# A minibinder against a GST C-terminal domain from Cuscuta europaea

The surface this binder covers is largely helical, with aromatic and aliphatic side chains bordered by polar groups and a stretch of loop. It belongs to a GST C-terminal domain-containing protein from Cuscuta europaea, and the binder is a 77-residue helical miniprotein. All structures and outcomes here come from prediction, so real binding may differ.

Target sequence: MMQIYESLKAWLFKKKDEKAIKEELVESLKVLEGELGDGPYFGGRESIGFLDLVLVSYYTWLLAFEKDLKLNMESQCPKMLEWGKRCLQNKVISNNLADPLEIYEFVLKMRNMSSLA

Starting binder: SEELSEEELEDILQALMFYVLSVFIKYMNGGSAEILREVIESAESIVAKIEKKIDSEKVEELKEILKFLKEEIDKNQ

Backbone model:
């Protein structure tokens, strides 16, 4: 879990090679798939809990950059892909989070401002 | 919410940062200021509880981000 945070920060600030970031993310997502196990939600829950709520934001951030990073979540991390879709079927959650396009555009603006500094 | 390890609490701080930022991005794209304010207040409460249990530089970093976001909401009111 800690590795996803560092990998996303490195991606946002262009601090590391894209292939290296992708490999870190895929490895971290497979660890999370192991922690998810057979449950529909983390901790063996049958409904969205607190951990699912905070972690689903990572899923939306990763979808925003899936193509740029060549993550291919369907083939590499299918349990995480299905878990994220399951969480986002909750309209309260999905309506309050930025969608992948909104995230992508925000990061492009942020990077442009950072390059001018 | 239960007996979480220091590593798990650190993971929550890190994930919470991206969660709050996602809600803020939604707000910038026409989402509710009230929802963002409620999320910020909830995040502040979570950070305050975690701060009592671990010593992490992410606590102060997240406090600064939350303060900045509250100021951004107030500018547009």
């Amino acid at each position: 879990m800690m590795q996803i945070y560092e990998s996303l920060k490195a991606w946002l600030f262009k601090k590391k090679d894209e292939k290296a970031i992708k490999e870190e993310l895929v490895e971290s997502l497979k660890v999370l798939e192991g922690e998810l196990g057979d449950g529909p939600y983390f901790g063996g829950r049958e409904s969205i809990g607190f951990l699912d709520l905070v972690l689903v934001s990572y899923y939306t951030w990763l979808l925003a950059f899936e193509k740029d990073l060549k993550l291919n979540m369907e083939s590499q991390c299918p349990k995480m892909l299905e878990w994220g879709k399951r969480c986002l079927q909750n309209k309260v959650i999905s309506n309050n989070l930025a969608d992948p396009l909104e995230i992508y555009e925000f990061v492009l603006k942020m990077r442009n401002m950072s390059s001018l500094a | 919410s239960e007996e979480l390890s220091e590593e798990e609490l650190e993971d929550i701080l890190q994930a919470l940062m991206f969660y709050v930022l996602s809600v803020f991005i939604k707000y910038m794209n026409g989402g509710s200021a009230e929802i963002l304010r409620e999320v910020i207040e909830s995040a502040e409460s979570i950070v305050a509880k975690i701060e009592k249990k671990i010593d992490s530089e992410k606590v102060e970093e997240l406090k600064e981000i939350l303060k900045f976001l509250k100021e951004e909401i107030d500018k547009n009111q």

The binder's first helix runs from target M1 and Y5, across Y58 and W61, toward the N96–A98 loop and F106. Each mutant is made from, and compared with, the current lead, meaning the best design so far.

## Mutant 1: I25T

In the predictions, I25T appears to compromise binding severely. Binder I25, in the first helix, rests against target W61, A98, E102, I103 and F106. Threonine no longer reaches W61 or I103, and binder L21 also parts from W61. A shorter, more polar side chain probably leaves this mostly hydrophobic site underfilled.

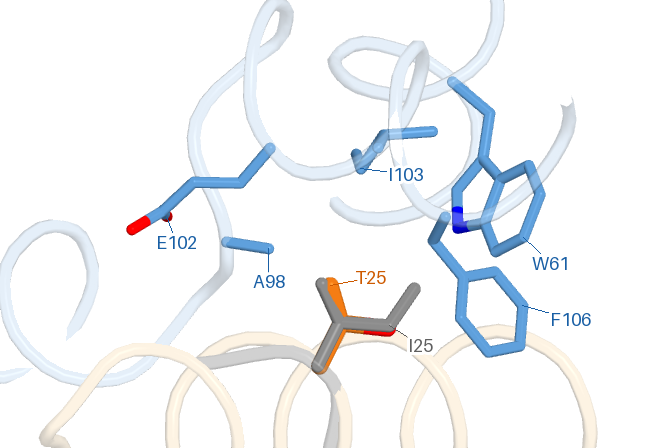
I25T beside target W61, A98, E102, I103 and F106, with the old side chain gray, the new one orange and target residues blue. Each close-up shows one of several predicted models, with close polar atoms joined by dashes; the text counts only contacts that most of the models share.

## Mutant 2: N29R

The N29R mutant is predicted to bind far less strongly than the current lead. Binder N29, a turn beyond I25, lies against target E102. Arginine might seem a natural partner for that carboxylate, but the mutant cannot be placed reliably on the target, so there are no contacts to explain the loss.

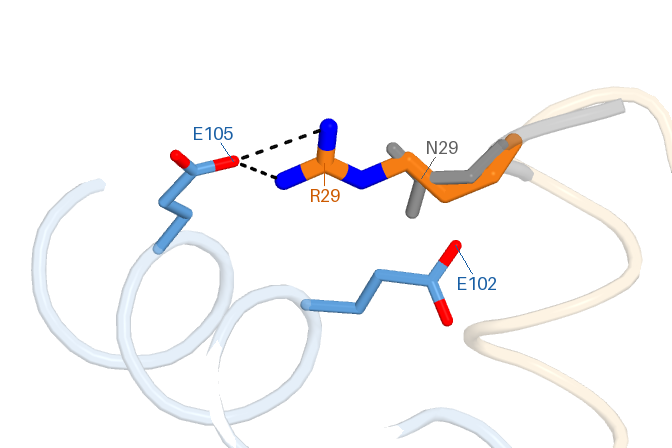
N29R with target E102 and E105.

## Mutant 3: D11I, F18S and I25W

With D11I, F18S and I25W, the modelled association deteriorates sharply. In the current lead, binder D11 hydrogen-bonds to the backbone of target M2, and binder F18 nestles among target Y5, L8, L12, Y58 and W61. The replacements remove a polar group, strip out a ring and add bulk at binder position 25. Any of these could matter, and no dependable complex emerges to distinguish them.

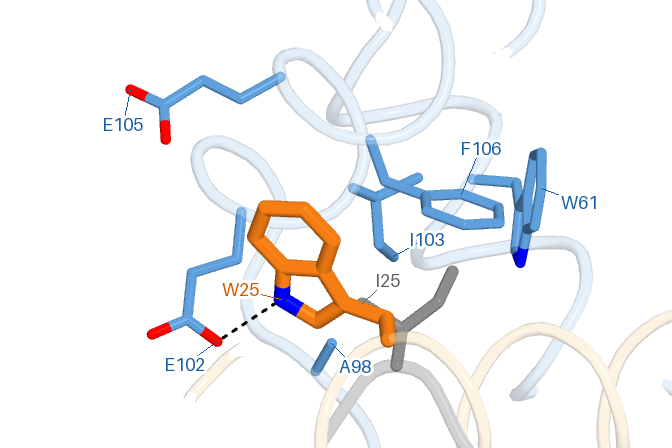
I25W with target W61, A98, E102, I103, E105 and F106.

## Mutant 4: K58Y

Swap in K58Y and the design ends up a stronger binder in the model. Binder K58, in the third helix, leans on target Y5. Tyrosine keeps that contact and adds a hydrogen bond to target E6. A rigid ring tipped with a hydroxyl plausibly suits neighbouring aromatic and acidic residues. This mutant becomes the current lead.

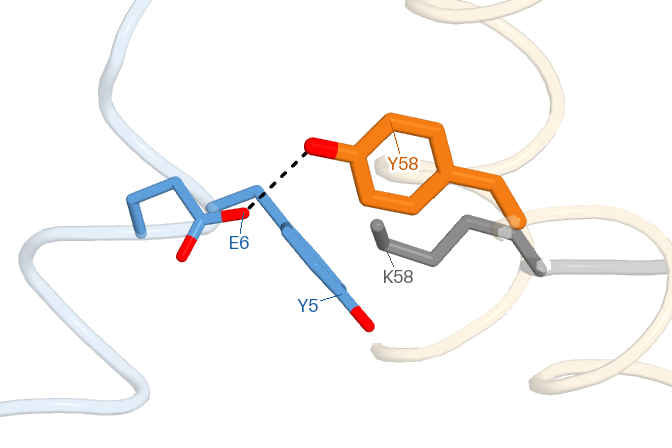
K58Y with target Y5 and E6.

## Mutant 5: I35V

I35V seems to leave predicted affinity intact. At this second-helix position, isoleucine and valine both touch target N96, so the extra carbon looks dispensable. The current lead keeps I35.

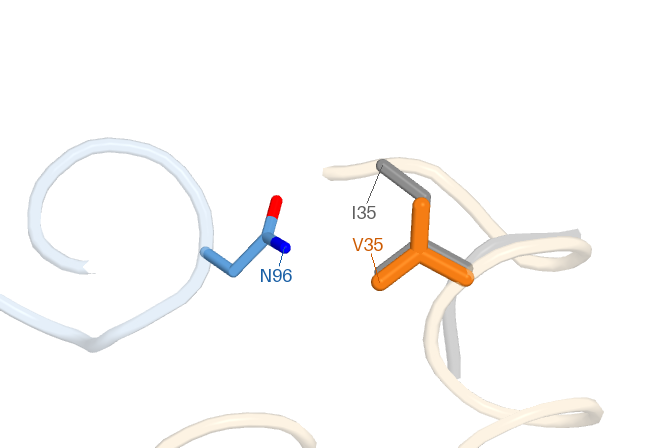
I35V with target N96.

## Mutant 6: Y58M

Replacing binder Y58 with methionine appears to compromise computed binding badly. Methionine still meets target Y5 but cannot make the hydrogen bond to E6. The first helix also adjusts: binder I12, F18 and Y19 lose contact with target F50, L12 and S57, respectively, while Y19 picks up V54. Taken with the lysine result, this suggests that merely touching Y5 is not enough, though the roles of ring and hydroxyl remain unseparated.

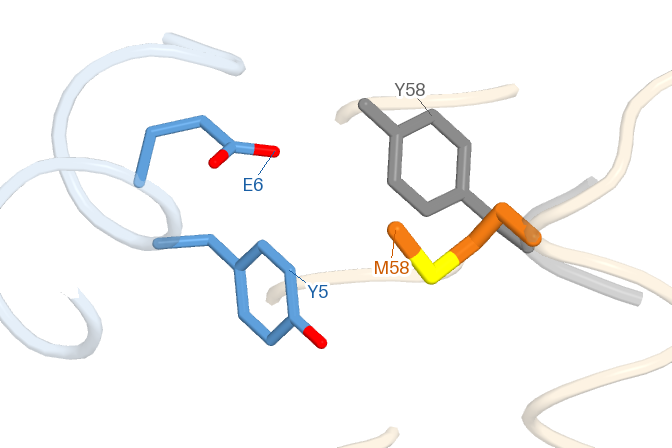
Binder Y58M with target Y5 and E6.

## Mutant 7: A15E, L16F and I25M

The mutant carrying A15E, L16F and I25M is expected to bind much more weakly than the current lead. Binder A15 sits close against target V54 and Y58, while binder L16 only grazes V54. Glutamate could force bulk and charge into a snug nonpolar spot, but the larger ring at 16 and the flexible methionine at 25 are also suspects. The docking is too uncertain to choose among them.

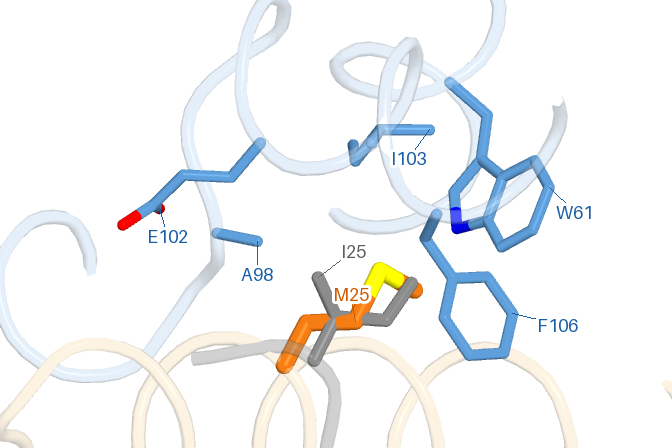
I25M with target W61, A98, E102, I103 and F106.

## Mutant 8: K26L

With K26L, the predicted association seems to deteriorate. Binder K26 lies along target N96, L97 and A98 and forms a salt bridge with E102. Leucine preserves the packing on the loop but gives up the charge pair. Binder S22 also loses its backbone-to-backbone hydrogen bond with target A98, and binder Y19 and I35 draw away from target L53 and N96. The lysine probably helps hold this end of the interface in register.

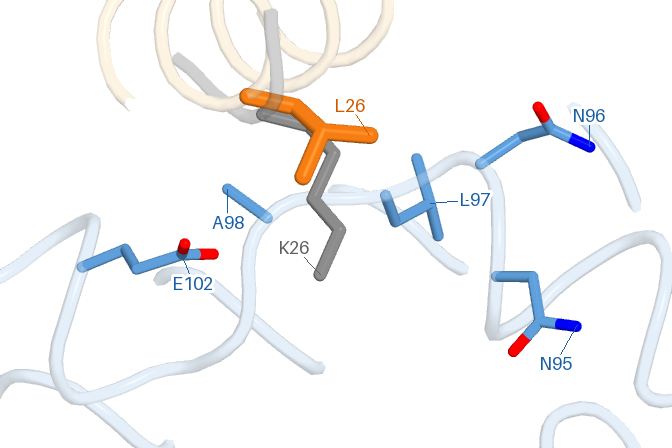
K26L with target N95, N96, L97, A98 and E102.

## Mutant 9: E7R, F18Y and Y19D

Introduce E7R, F18Y and Y19D, and the model gives a weaker binder. Binder E7 only brushes target M1, whereas arginine rests on M2. Tyrosine at binder 18 keeps most of the phenylalanine's contacts, apart from target L12, and hydrogen-bonds to the backbone of target Y5 and K9. Aspartate at binder 19 touches target V54 and hydrogen-bonds to S57, but abandons L53 and L97. That lost hydrophobic cover may outweigh the new polar contacts, although no replacement is isolated.

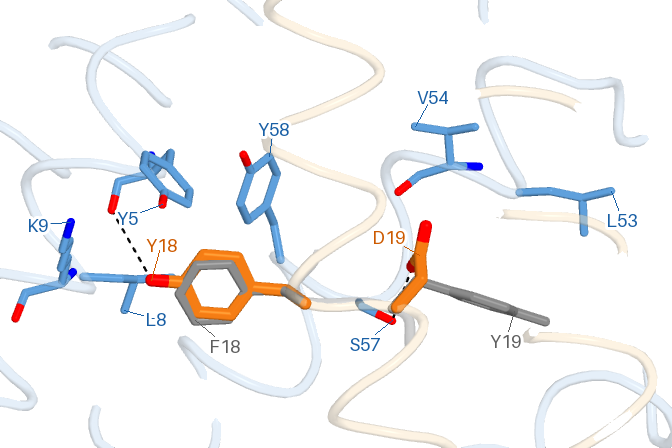
F18Y and Y19D with target Y5, L8, K9, L53, V54, S57 and Y58.

## Mutant 10: Q14Y

Q14Y seems to diminish predicted affinity greatly. Binder Q14 lies against target Y5. Tyrosine keeps that contact and reaches target M2, as binder Y58 now does too, while the backbone hydrogen bond between binder F18 and target W61 disappears. These modest changes do not account for so large a loss; crowding by another ring near Y5 is one possibility.

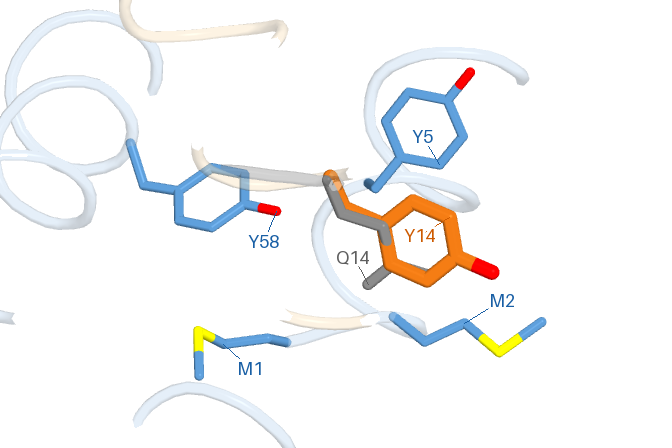
Q14Y with target M1, M2, Y5 and Y58.

## Mutant 11: Y19D, I25L and I46N

Together, Y19D, I25L and I46N appear to compromise modelled binding heavily. Aspartate at binder 19 hydrogen-bonds to target S57 but leaves L53 and L97. Leucine at binder 25 retains only target I103 and F106, and asparagine at 46, in the second helix, gives up target F50. Binder A15 and F18 also let go of target Y58 and L12, respectively. New hydrogen bonds from binder S22 to target W61 and from binder K26 to the target N95 backbone apparently cannot offset such widespread loss of packing.

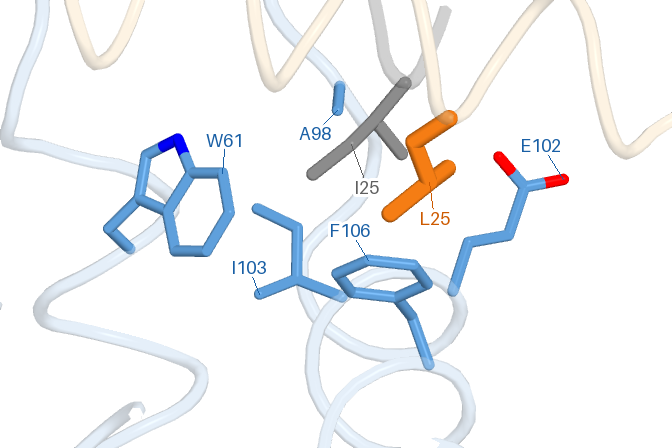
I25L with target W61, A98, E102, I103 and F106.

## Mutant 12: F18L

The F18L mutant is predicted to bind about as strongly as the current lead. Leucine loses target Y5, L8 and L12 and the backbone hydrogen bond to W61, but stays against target Y58 and W61 and gains S57. Its neighbours adapt: binder Y19 shifts from target S57 to V54, and binder S22 trades a hydrogen bond to the target A98 backbone for bonds to S57 and W61. An aromatic ring seems optional here, though the current lead keeps F18.

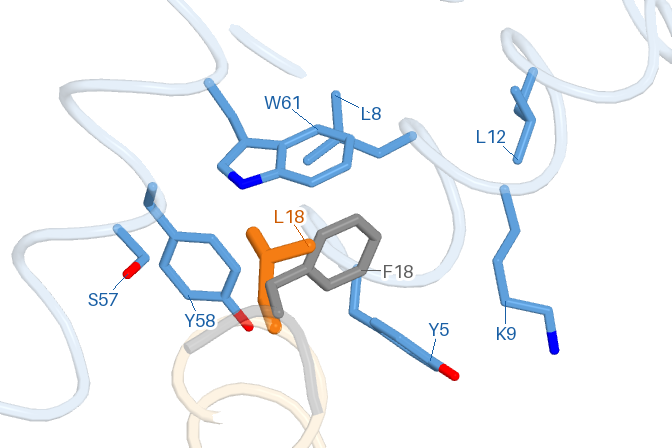
F18L with target Y5, L8, K9, L12, S57, Y58 and W61.

## Mutant 13: M17H, S22T and Y27W

With M17H, S22T and Y27W, the computed association seems to improve. Histidine at binder 17 lies on target Y5, as methionine does, and adds a hydrogen bond to it. Serine at binder 22 engages only the backbone of target A98. Threonine keeps the backbone-to-backbone bond, swaps the other for one to target W61, and nestles against S57, L97 and A98. Neither residue at binder 27 makes a lasting target contact.

Meanwhile, binder F18 loses target L12 and its backbone bond to W61, and binder Y19 moves its packing from target S57 to V54. Combining packing with hydrogen bonding at 17 and 22 is a plausible source of the gain, but credit cannot be divided. All three replacements enter the current lead.

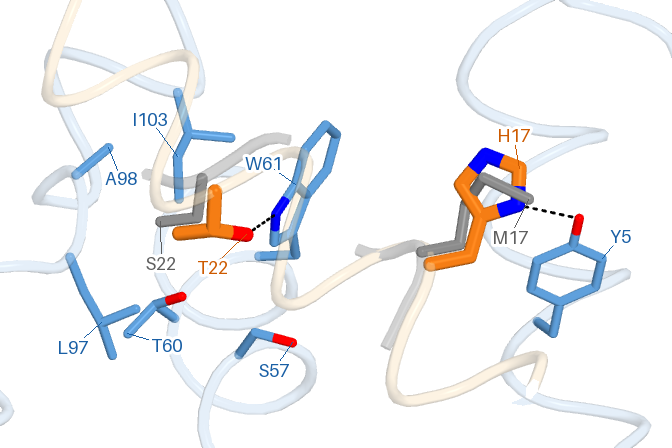
S22T and M17H with target Y5, S57, T60, W61, L97, A98 and I103.

## Mutant 14: Y19F

Put in Y19F and the design is expected to bind much like the current lead. Either ring covers target L53, V54 and L97, and the backbone hydrogen bond to target S57 persists. The hydroxyl appears to contribute little, and binder Y19 stays.

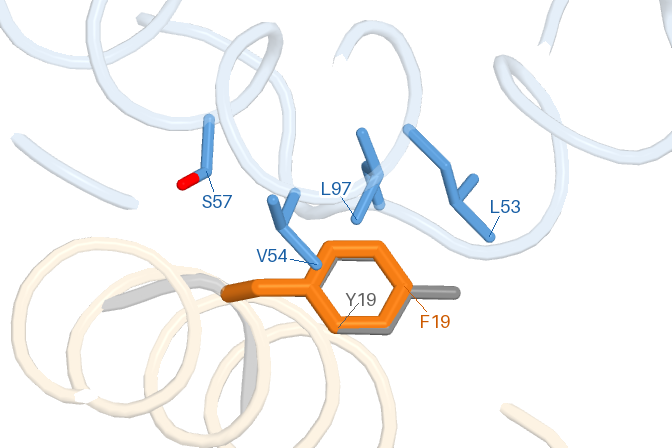
Y19F with target L53, V54, S57 and L97.

## Mutant 15: Q14M, Y19F and E61K

Q14M, Y19F and E61K together seem to diminish predicted affinity. Binder Q14 by now touches target M2 and Y5, and methionine keeps only Y5. Phenylalanine at binder 19 retains its contacts and adds packing on target S57. Binder E61, in the third helix, hydrogen-bonds to target Y5 and pairs with K9; lysine does neither. A like-charge approach between binder E57 and target E6 also disappears, without rescuing the mutant.

Since Y19F alone is neutral, suspicion falls on the other replacements. Charge reversal beside target K9 is the more obvious explanation, but Q14M cannot be excluded.

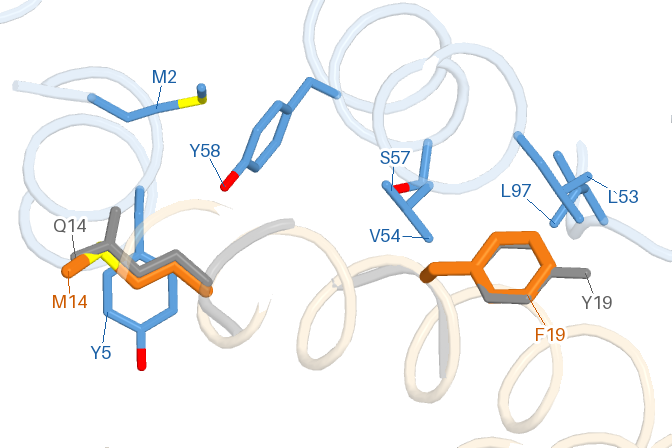
Y19F and Q14M with target M2, Y5, L53, V54, S57, Y58 and L97.

## Mutant 16: I35V

On this newer background, I35V appears to be neutral for predicted binding. Valine again preserves the contact with target N96, supporting the idea that either branched side chain will do. It is not carried forward.

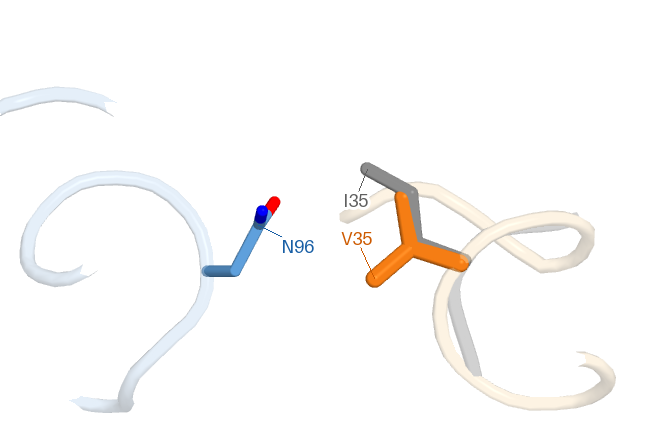
I35V with target N96.

## Mutant 17: E7K

The E7K mutant is modelled as binding about as well as the current lead. Binder E7 has no persistent partner at this stage. Lysine just skims target M2, which binder D11 now also packs against. Charge probably matters little at this fringe of the interface, and E7 is retained.

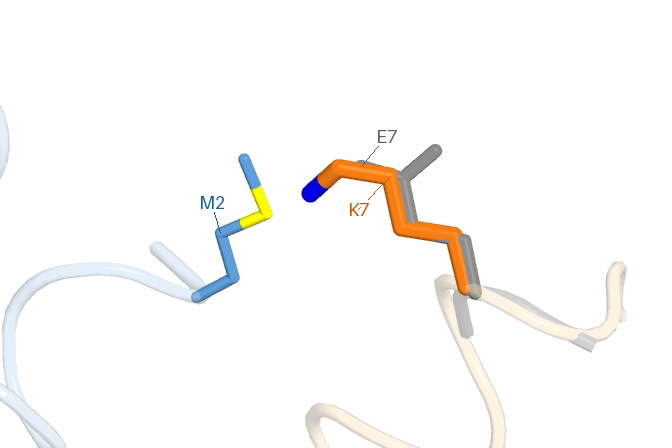
E7K with target M2.

## Mutant 18: F18M

With F18M, the predicted association seems to hold. Methionine reproduces the ring's contacts with target Y5, L8, Y58 and W61. Nearby, binder E7 meets target M1 and hydrogen-bonds to its backbone, while binder D11 moves its packing from M1 to M2. Like leucine, methionine suggests that nonpolar bulk is sufficient here. The current lead is unchanged.

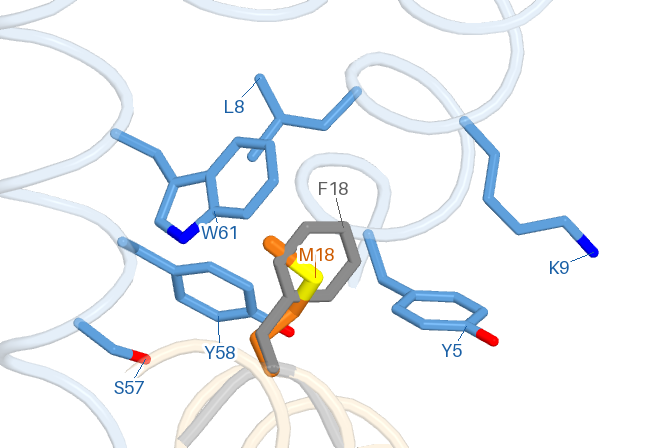
F18M with target Y5, L8, K9, S57, Y58 and W61.

## What the predictions favor

The best design is mutant 13, carrying M17H, S22T, Y27W and the earlier K58Y. It is predicted to bind far better than the starting design, with a confidently modelled interface.

Final binder: SEELSEEELEDILQALHFYVLTVFIKWMNGGSAEILREVIESAESIVAKIEKKIDSEYVEELKEILKFLKEEIDKNQ

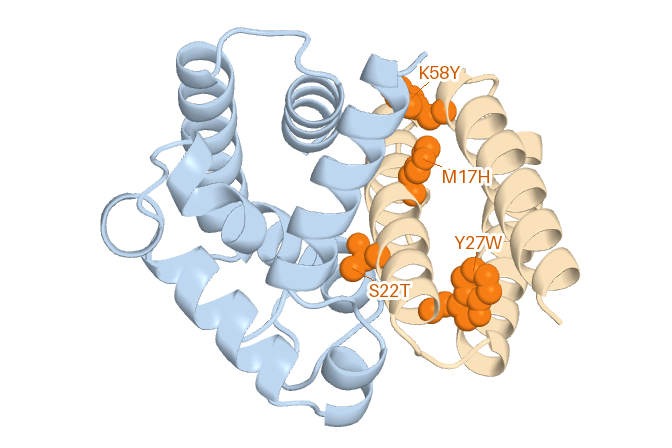
The final complex, with the target pale blue, the binder pale orange and side chains that differ from the start as orange spheres.

The predictions favor a hydrophobic core along the binder's first helix. Isoleucine is the best-supported choice at binder 25, facing target W61 and F106. Binder 18 accepts phenylalanine, leucine or methionine against target Y58 and W61, and binder 19 takes either tyrosine or phenylalanine over target L53, V54 and L97. Binder 7 and 35 tolerate the replacements tried there singly.

Around that core, the model prefers side chains that also make specific polar contacts: tyrosine at binder 58 for target Y5 and E6, and lysine at binder 26 for target E102. Histidine at binder 17, threonine at 22 and glutamate at 61 fit the same pattern, though their support comes only from combined replacements.

The clearest things to avoid in the binder are threonine at 25, arginine at 29, tyrosine at 14, methionine at 58 and leucine at 26. With less certainty, the predictions also discourage acidic residues at 15 and 19, where the binder faces largely nonpolar target surface.